User: The target is the ribonuclease P protein component from Corynebacterium, with this sequence: MLAPQYRLRSTALFGQTIRNGRKKGSRTVVVHVLAGGSRAEELPLPLQEGATAGPRMGLVVSKAVGNAVTRHNTSRKLRHAFRAVMEEDSLDFPVGTTVVIRALPKSATASFEELVGDVRSCIRRALPR

The starting design is a 63-residue minibinder: DQRIEDLLEEFYANFGTDSERALARLARAGRSSEADRERVIDRAFDRSYRILRRKLEALAAAQ

Computed backbone of the complex, before any changes:
Amino acid sequence: MLAPQYRLRSTALFGQTIRNGRKKGSRTVVVHVLAGGSRAEELPLPLQEGATAGPRMGLVVSKAVGNAVTRHNTSRKLRHAFRAVMEEDSLDFPVGTTVVIRALPKSATASFEELVGDVRSCIRRALPR
Amino acid sequence: DQRIEDLLEEFYANFGTDSERALARLARAGRSSEADRERVIDRAFDRSYRILRRKLEALAAAQ
Repeated sequence: MLAPQYRLRSTALFGQTIRNGRKKGSRTVVVHVLAGGSRAEELPLPLQEGATAGPRMGLVVSKAVGNAVTRHNTSRKLRHAFRAVMEEDSLDFPVGTTVVIRALPKSATASFEELVGDVRSCIRRALPR
Repeated sequence: DQRIEDLLEEFYANFGTDSERALARLARAGRSSEADRERVIDRAFDRSYRILRRKLEALAAAQ
């Protein structure tokens, strides 16, 4: 499970990420990334370069993915895939970054490795330099 | 509200179809690098997204 401090819980910020974030797609997901999506004043201070400044993530798993059981399982796999990408420590997340992952129908049958690869690629392409 | 969700689902389906076609074409040409796949997927996304934007603008104008 993704730790609570990495979950995107604000409805307003969720919507802002989808509307204003950079959007990149793959076979299994579409990812929206809003670098600095939280206003700096909404974040705990002082936020430092380091272990606790990780991004926050939300999911959208539509009915096109499958029934409720399939959507639940897909959601679990995507949370684990996102955690794996964060733990690779290969991406540089600006402070206040928010990520929304929308599952596409193929995500329901994709391998874990495919999901990790697609999530990593989408985020890397959506992040600013 | 529900009409917006319908347009989004159409967009994701079109993107899926376009990206699979582009990836198949790339594979037939013997090209399968990560960079090449990302490029064709990005192009498919942009094409499908332009259609979505036009439909969303049309929906807003009808309000």

How does it sit on the target?

Reply: The binder is helical, but it has no reliable placement on the target, so no starting contacts can be assigned. All structures and outcomes here are computed from models of the interface, not measured.

User: What does Glu38 to Phe do, in the binder's second helix?

Reply: Predicted affinity is lower. Neither version docks convincingly, so contacts cannot explain why an aromatic ring fares worse than the acid. The starting design remains the baseline, the best so far, on which the next step builds.

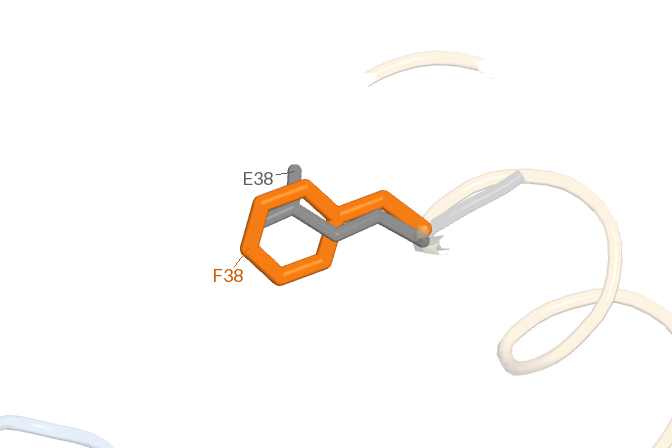
Glu38 to Phe, with the old side chain gray and the new one orange; target residues, otherwise blue, are too distant to appear. Dashes in these pictures mark polar contacts in a single prediction; the description keeps to bonds found in a majority of the models.

User: And Phe15 to Tyr, in the first helix?

Reply: This variant is predicted to bind more tightly. It takes up a defined position, with Tyr15 resting against target Gly25 and hydrogen bonding to the backbone of target Ser26. Tyrosine adds only a hydroxyl, which plausibly fixes the ring in place through a bond that phenylalanine's side chain cannot make. Tyr15 joins the baseline.

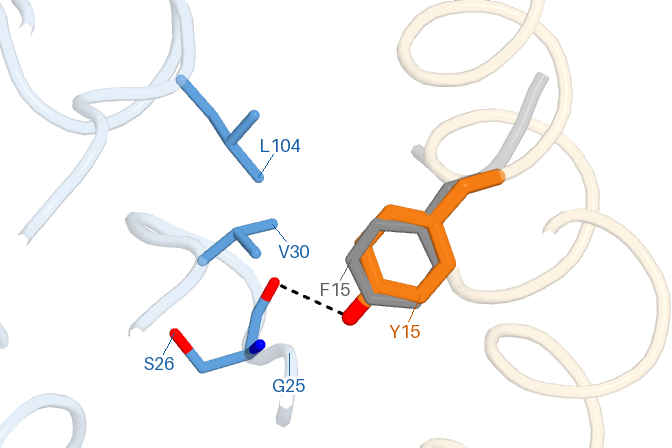
Phe15 to Tyr, beside target Gly25, Ser26, Val30 and Leu104.

User: What about Tyr12 to Val, one turn away?

Reply: It is expected to reduce affinity sharply. Tyr12 lies against target Val30, Arg102 and Leu104 and hydrogen bonds to that arginine, whereas the valine variant has no settled position. A short, branched side chain probably cannot reach across this patch.

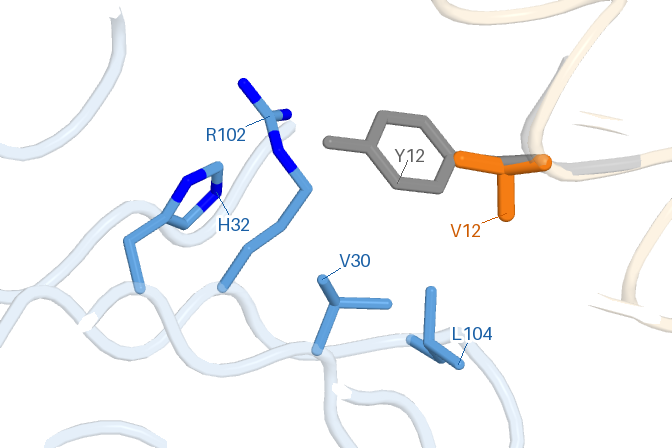
Tyr12 to Val, with target Val30, His32, Arg102 and Leu104.

User: How does Arg37 to Ile fare, in the second helix?

Reply: The substitution is computed to be unfavorable. Arg37 has no consistent partner on the target, yet docking becomes uncertain with isoleucine. The contacts leave this unexplained.

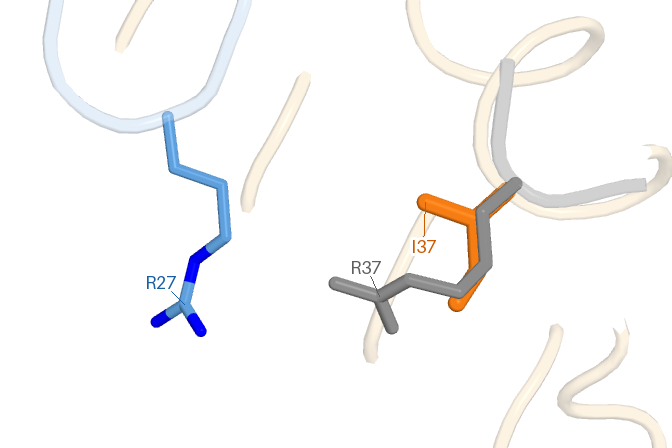
Arg37 to Ile, with target Arg27.

User: What happens with Tyr12 to Trp?

Reply: Predicted affinity is much lower, and the binder loses its defined placement. The larger ring may fit poorly where tyrosine meets target Val30, Arg102 and Leu104, so being aromatic seems insufficient here.

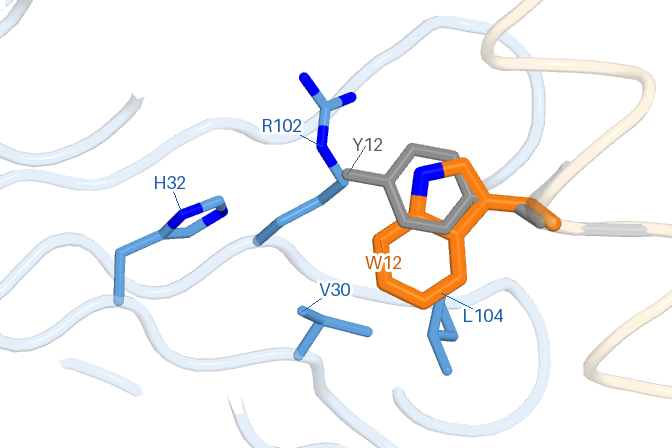
Tyr12 to Trp, near target Val30, His32, Arg102 and Leu104.

User: And Glu20 to Asp together with Phe45 to Ala?

Reply: The pair is computed to be strongly unfavorable, leaving no dependable binding mode. In the baseline, Glu20 on the first helix forms a salt bridge with target Arg27 and touches target Lys106. Phe45, on the second, covers the target's strand residues Lys23, Lys24, Gly25 and Val30. Shortening the acid and removing the ring could each hurt, but this step cannot separate them.

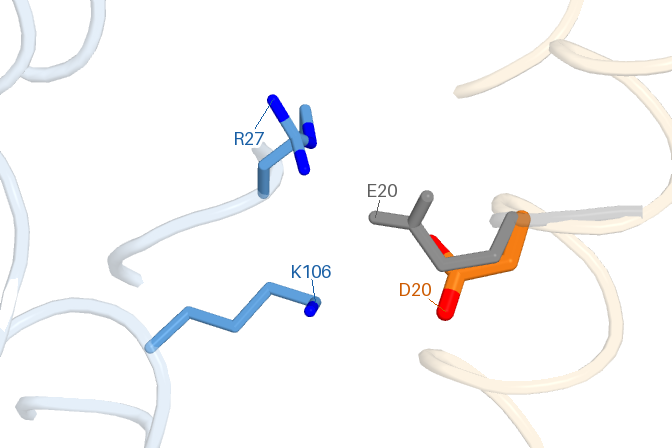
Glu20 to Asp, with target Arg27 and Lys106.

User: What about Tyr12 to Ala with Ile41 to Asp?

Reply: This design is predicted to bind far more weakly and cannot be placed reliably. Alanine removes the ring that meets target Val30, Arg102 and Leu104. Ile41, in the second helix, only grazes target Gly25, Ser26 and Arg125, though a charge there might be costly to shield from water. Either substitution could be responsible.

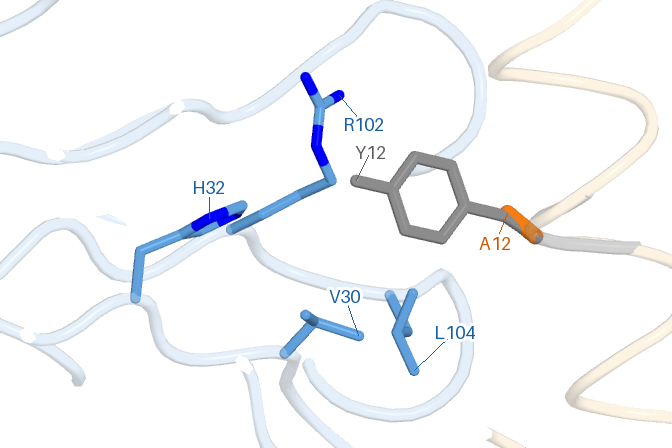
Tyr12 to Ala, with target Val30, His32, Arg102 and Leu104.

User: What does Glu20 to Met do alone?

Reply: It is expected to reduce affinity greatly, and the docking is no longer clear. Methionine has comparable length but no charge to pair with target Arg27, which suggests that the salt bridge matters.

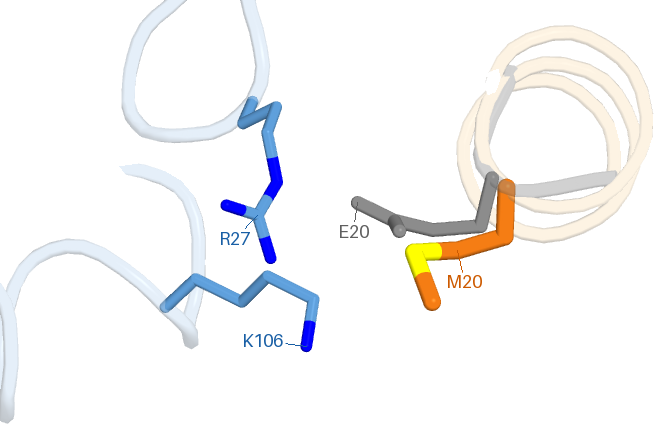
Glu20 to Met, beside target Arg27 and Lys106.

User: And Ile41 to His with Phe45 to Gln?

Reply: Predicted affinity is far lower, with no trustworthy arrangement of the complex. Polar glutamine probably replaces poorly the flat ring lying over target Lys23 through Gly25 and Val30. Histidine also alters the glancing contact made by binder Ile41, so the blame cannot be assigned.

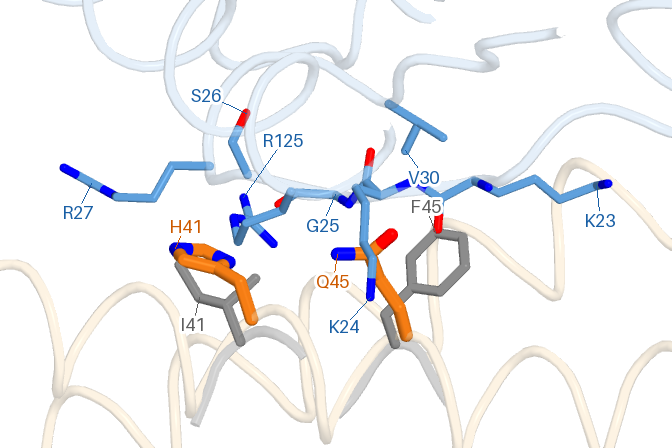
Phe45 to Gln and Ile41 to His, with target Lys23 through Arg27, Val30 and Arg125.

User: How about Glu38 to Tyr?

Reply: That is computed to be highly unfavorable. In this baseline, Glu38 engages a target helix, hydrogen bonding to Ser121, forming a salt bridge with Arg124 and leaning on Arg125. With tyrosine the placement becomes uncertain, probably because a bulky neutral ring suits these arginines less than an acid does.

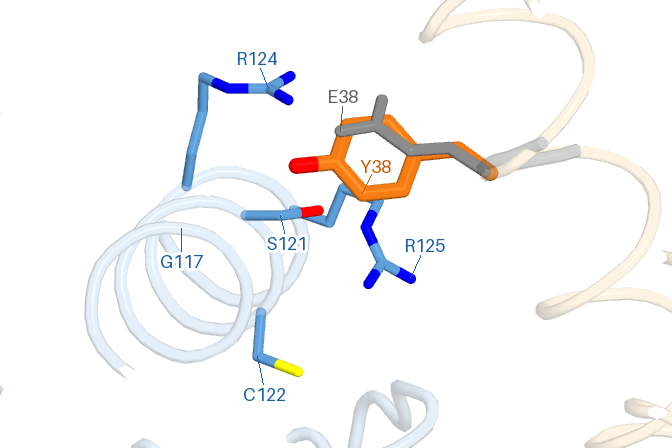
Glu38 to Tyr, near target Ser121, Arg124 and Arg125.

User: What follows from Tyr49 to Arg, further along the second helix?

Reply: The variant is predicted to bind much more weakly. Tyr49 rests against target Lys23, while the arginine version finds no clear position. Trading a ring for a positive charge beside lysine may both remove packing and add repulsion.

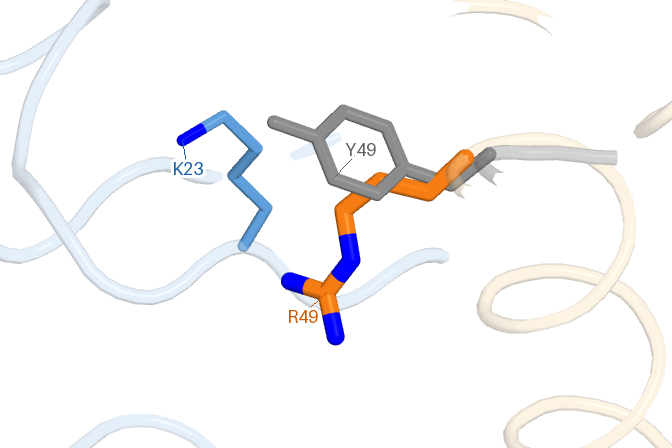
Tyr49 to Arg, beside target Lys23.

User: And Glu34 to Thr with Glu38 to Leu?

Reply: Together they are expected to reduce affinity steeply, and no reliable complex emerges. Both glutamates, on the second helix, form salt bridges with target Arg124. Neutral replacements presumably forfeit that attraction, although the share belonging to Glu34 is unknown.

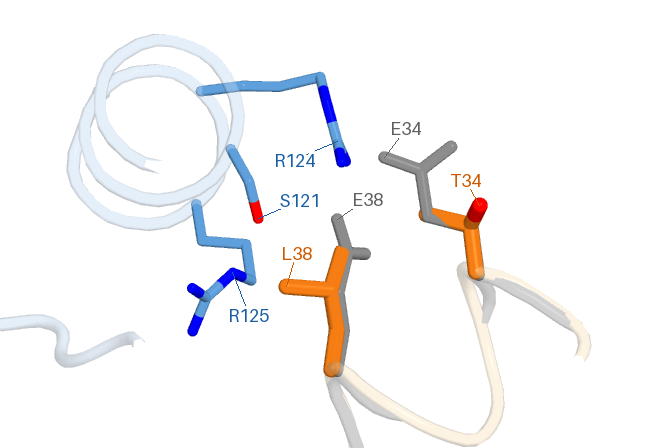
Glu38 to Leu and Glu34 to Thr, with target Ser121, Arg124 and Arg125.

User: What about Leu8 to Trp with Ser48 to Asn?

Reply: This step is expected to enhance affinity. Leu8, in the first helix, has no lasting target contact, but Trp8 reaches Val30, His32 and Arg102 on the target's strands. Position 48, in the second helix, makes no consistent contact either way.

The binder's neighboring residues adjust. Tyr12 gives up target Val30 and Arg102, including its hydrogen bond, and gains target Pro105. Glu5 forms a salt bridge with target Arg102, and Tyr15 settles against target Ser26. The broad tryptophan ring is a plausible source of the gain, but its effect is not isolated. Both substitutions enter the baseline.

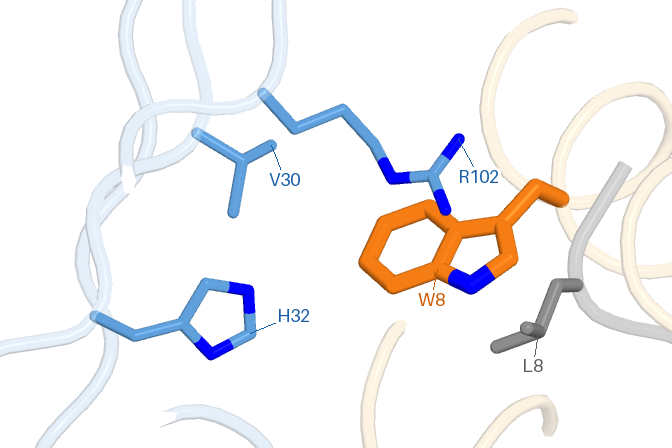
Leu8 to Trp, with target Val30, His32 and Arg102.

User: How does Lys55 to Phe fare, late in the second helix?

Reply: Predicted affinity is much lower, and docking becomes unreliable. Lys55 has no regular target partner, so the contacts offer no explanation.

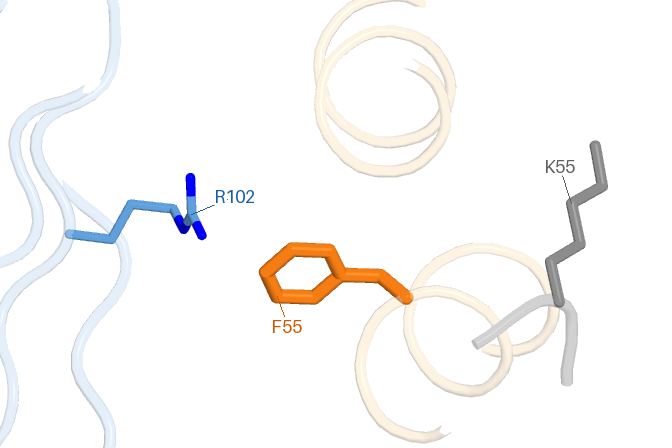
Lys55 to Phe, with target Arg102.

User: And Asp42 to Glu, in the same helix?

Reply: It is computed to be strongly unfavorable. Both acids form salt bridges with target Lys24 and Arg125. However, binder positions 42 and 38 both lose their packing against that arginine, while Tyr12 gains a contact with target Ala64. The extra methylene may disturb a close fit even though the charges still pair.

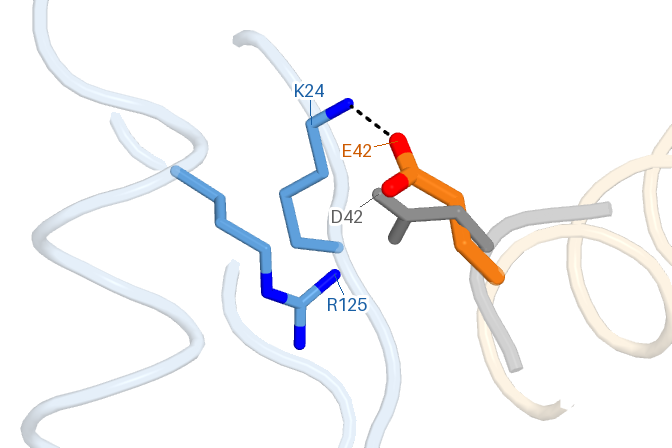
Asp42 to Glu, beside target Lys24 and Arg125.

User: What does Tyr12 to Met do?

Reply: The design is predicted to bind far more tightly. Tyr12 touches target Leu104 and Pro105, and methionine keeps only the leucine. Elsewhere, binder Tyr15, Glu20 and Leu23 gain packing against target Gly25, Lys106 and Arg27, respectively. Glu5 loses its salt bridge to target Arg102, and Tyr15 its packing against target Ser26, though the backbone hydrogen bond remains.

A long, flexible side chain may let the first helix seat better, offering reach that valine and alanine lack without aromatic bulk. The earlier replacements at position 12 sit alongside Leu8, however, so the comparison is imperfect. Met12 joins the baseline.

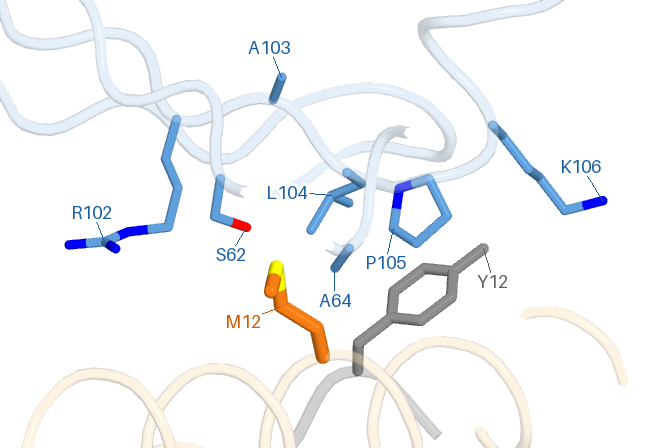
Tyr12 to Met, with target Ala64, Arg102, Leu104 and Pro105 among its neighbors.

User: What about Glu38 to Gly with Phe45 to Tyr?

Reply: Predicted affinity is far lower, and the binder has no settled placement. Glycine removes the acid that now bonds with target Ser121, Arg124 and Arg125, and it may loosen the helix. Tyrosine adds a hydroxyl that might crowd the target strands around Gly25 and Val30. Their effects cannot be told apart.

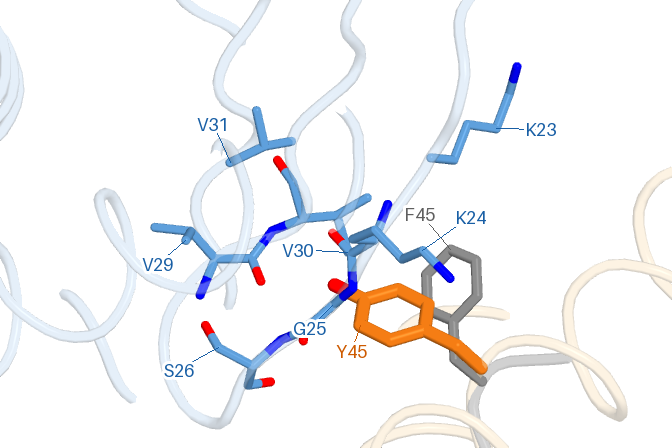
Phe45 to Tyr, near target Lys23, Lys24, Gly25 and Val30.

User: And Tyr49 to Ser?

Reply: This is expected to reduce affinity greatly, leaving the docking uncertain. Serine is probably too small to replace the ring against target Lys23. Since both serine and arginine fare badly, lost packing is a likelier shared cause than charge.

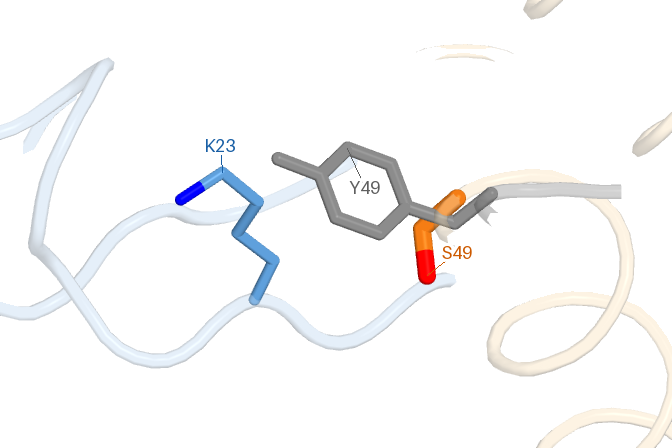
Tyr49 to Ser, beside target Lys23.

User: How about Glu5 to Gln with Tyr15 to Leu?

Reply: The variant is predicted to bind much more weakly, with no dependable position. Glu5 only brushes target Ser62 and Lys63, whereas Tyr15 contacts target Gly25 and Leu104 and bonds to the Ser26 backbone. Leucine cannot supply that hydrogen bond, a plausible cause, though Gln5 may contribute.

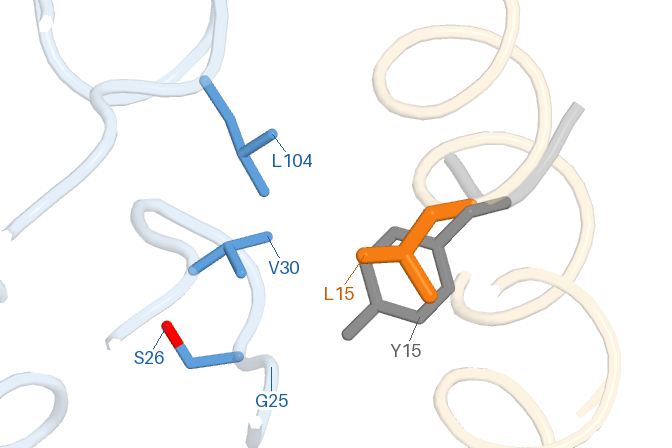
Tyr15 to Leu, with target Gly25, Ser26, Val30 and Leu104.

User: Which design ranks highest overall?

Reply: The one combining Leu8 to Trp, Tyr12 to Met, Phe15 to Tyr and Ser48 to Asn. Its predicted affinity is far higher than the starting design's, and its interface is modelled with confidence.

Its sequence is: DQRIEDLWEEFMANYGTDSERALARLARAGRSSEADRERVIDRAFDRNYRILRRKLEALAAAQ

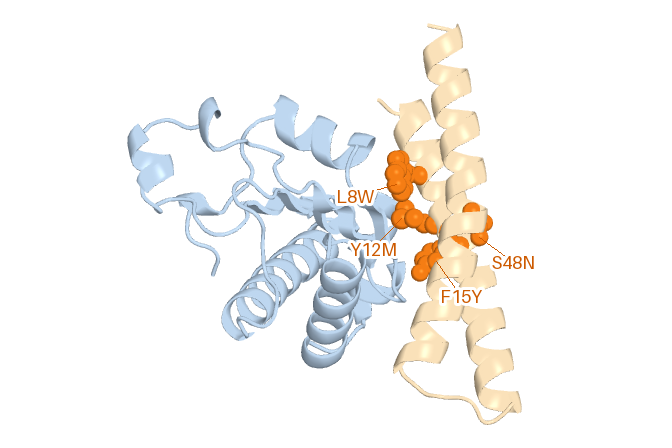
The final complex, with the target pale blue, the binder pale orange and side chains that differ from the start as orange spheres.

User: What does this target want from a binder?

Reply: The predictions favor nonpolar and aromatic packing on the target's strands and nearby loops, with acids meeting its basic residues. On the binder's first helix, that means tyrosine at 15 to bond with the target's Ser26 backbone, flexible methionine at 12 against target Leu104, and glutamate at 20 for target Arg27. Trp8, favored in combination with Asn48, covers target His32 and Arg102, while Glu9 and Leu23 touch target Ala64 and Arg27, respectively.

On the second helix, they favor Glu38 facing target Ser121, Arg124 and Arg125, and the shorter acid Asp42 bridging target Lys24 and Arg125. Phe45 lays a ring over the target strands around Gly25, and Tyr49 sets another against target Lys23.

The predictions argue against neutralizing those salt-bridging acids, lengthening Asp42, removing the interface rings at 15, 45 or 49, or putting valine or tryptophan at 12, at least alongside Leu8. They also disfavor isoleucine at 37 and phenylalanine at 55, so a position without steady target contact is not necessarily free to change.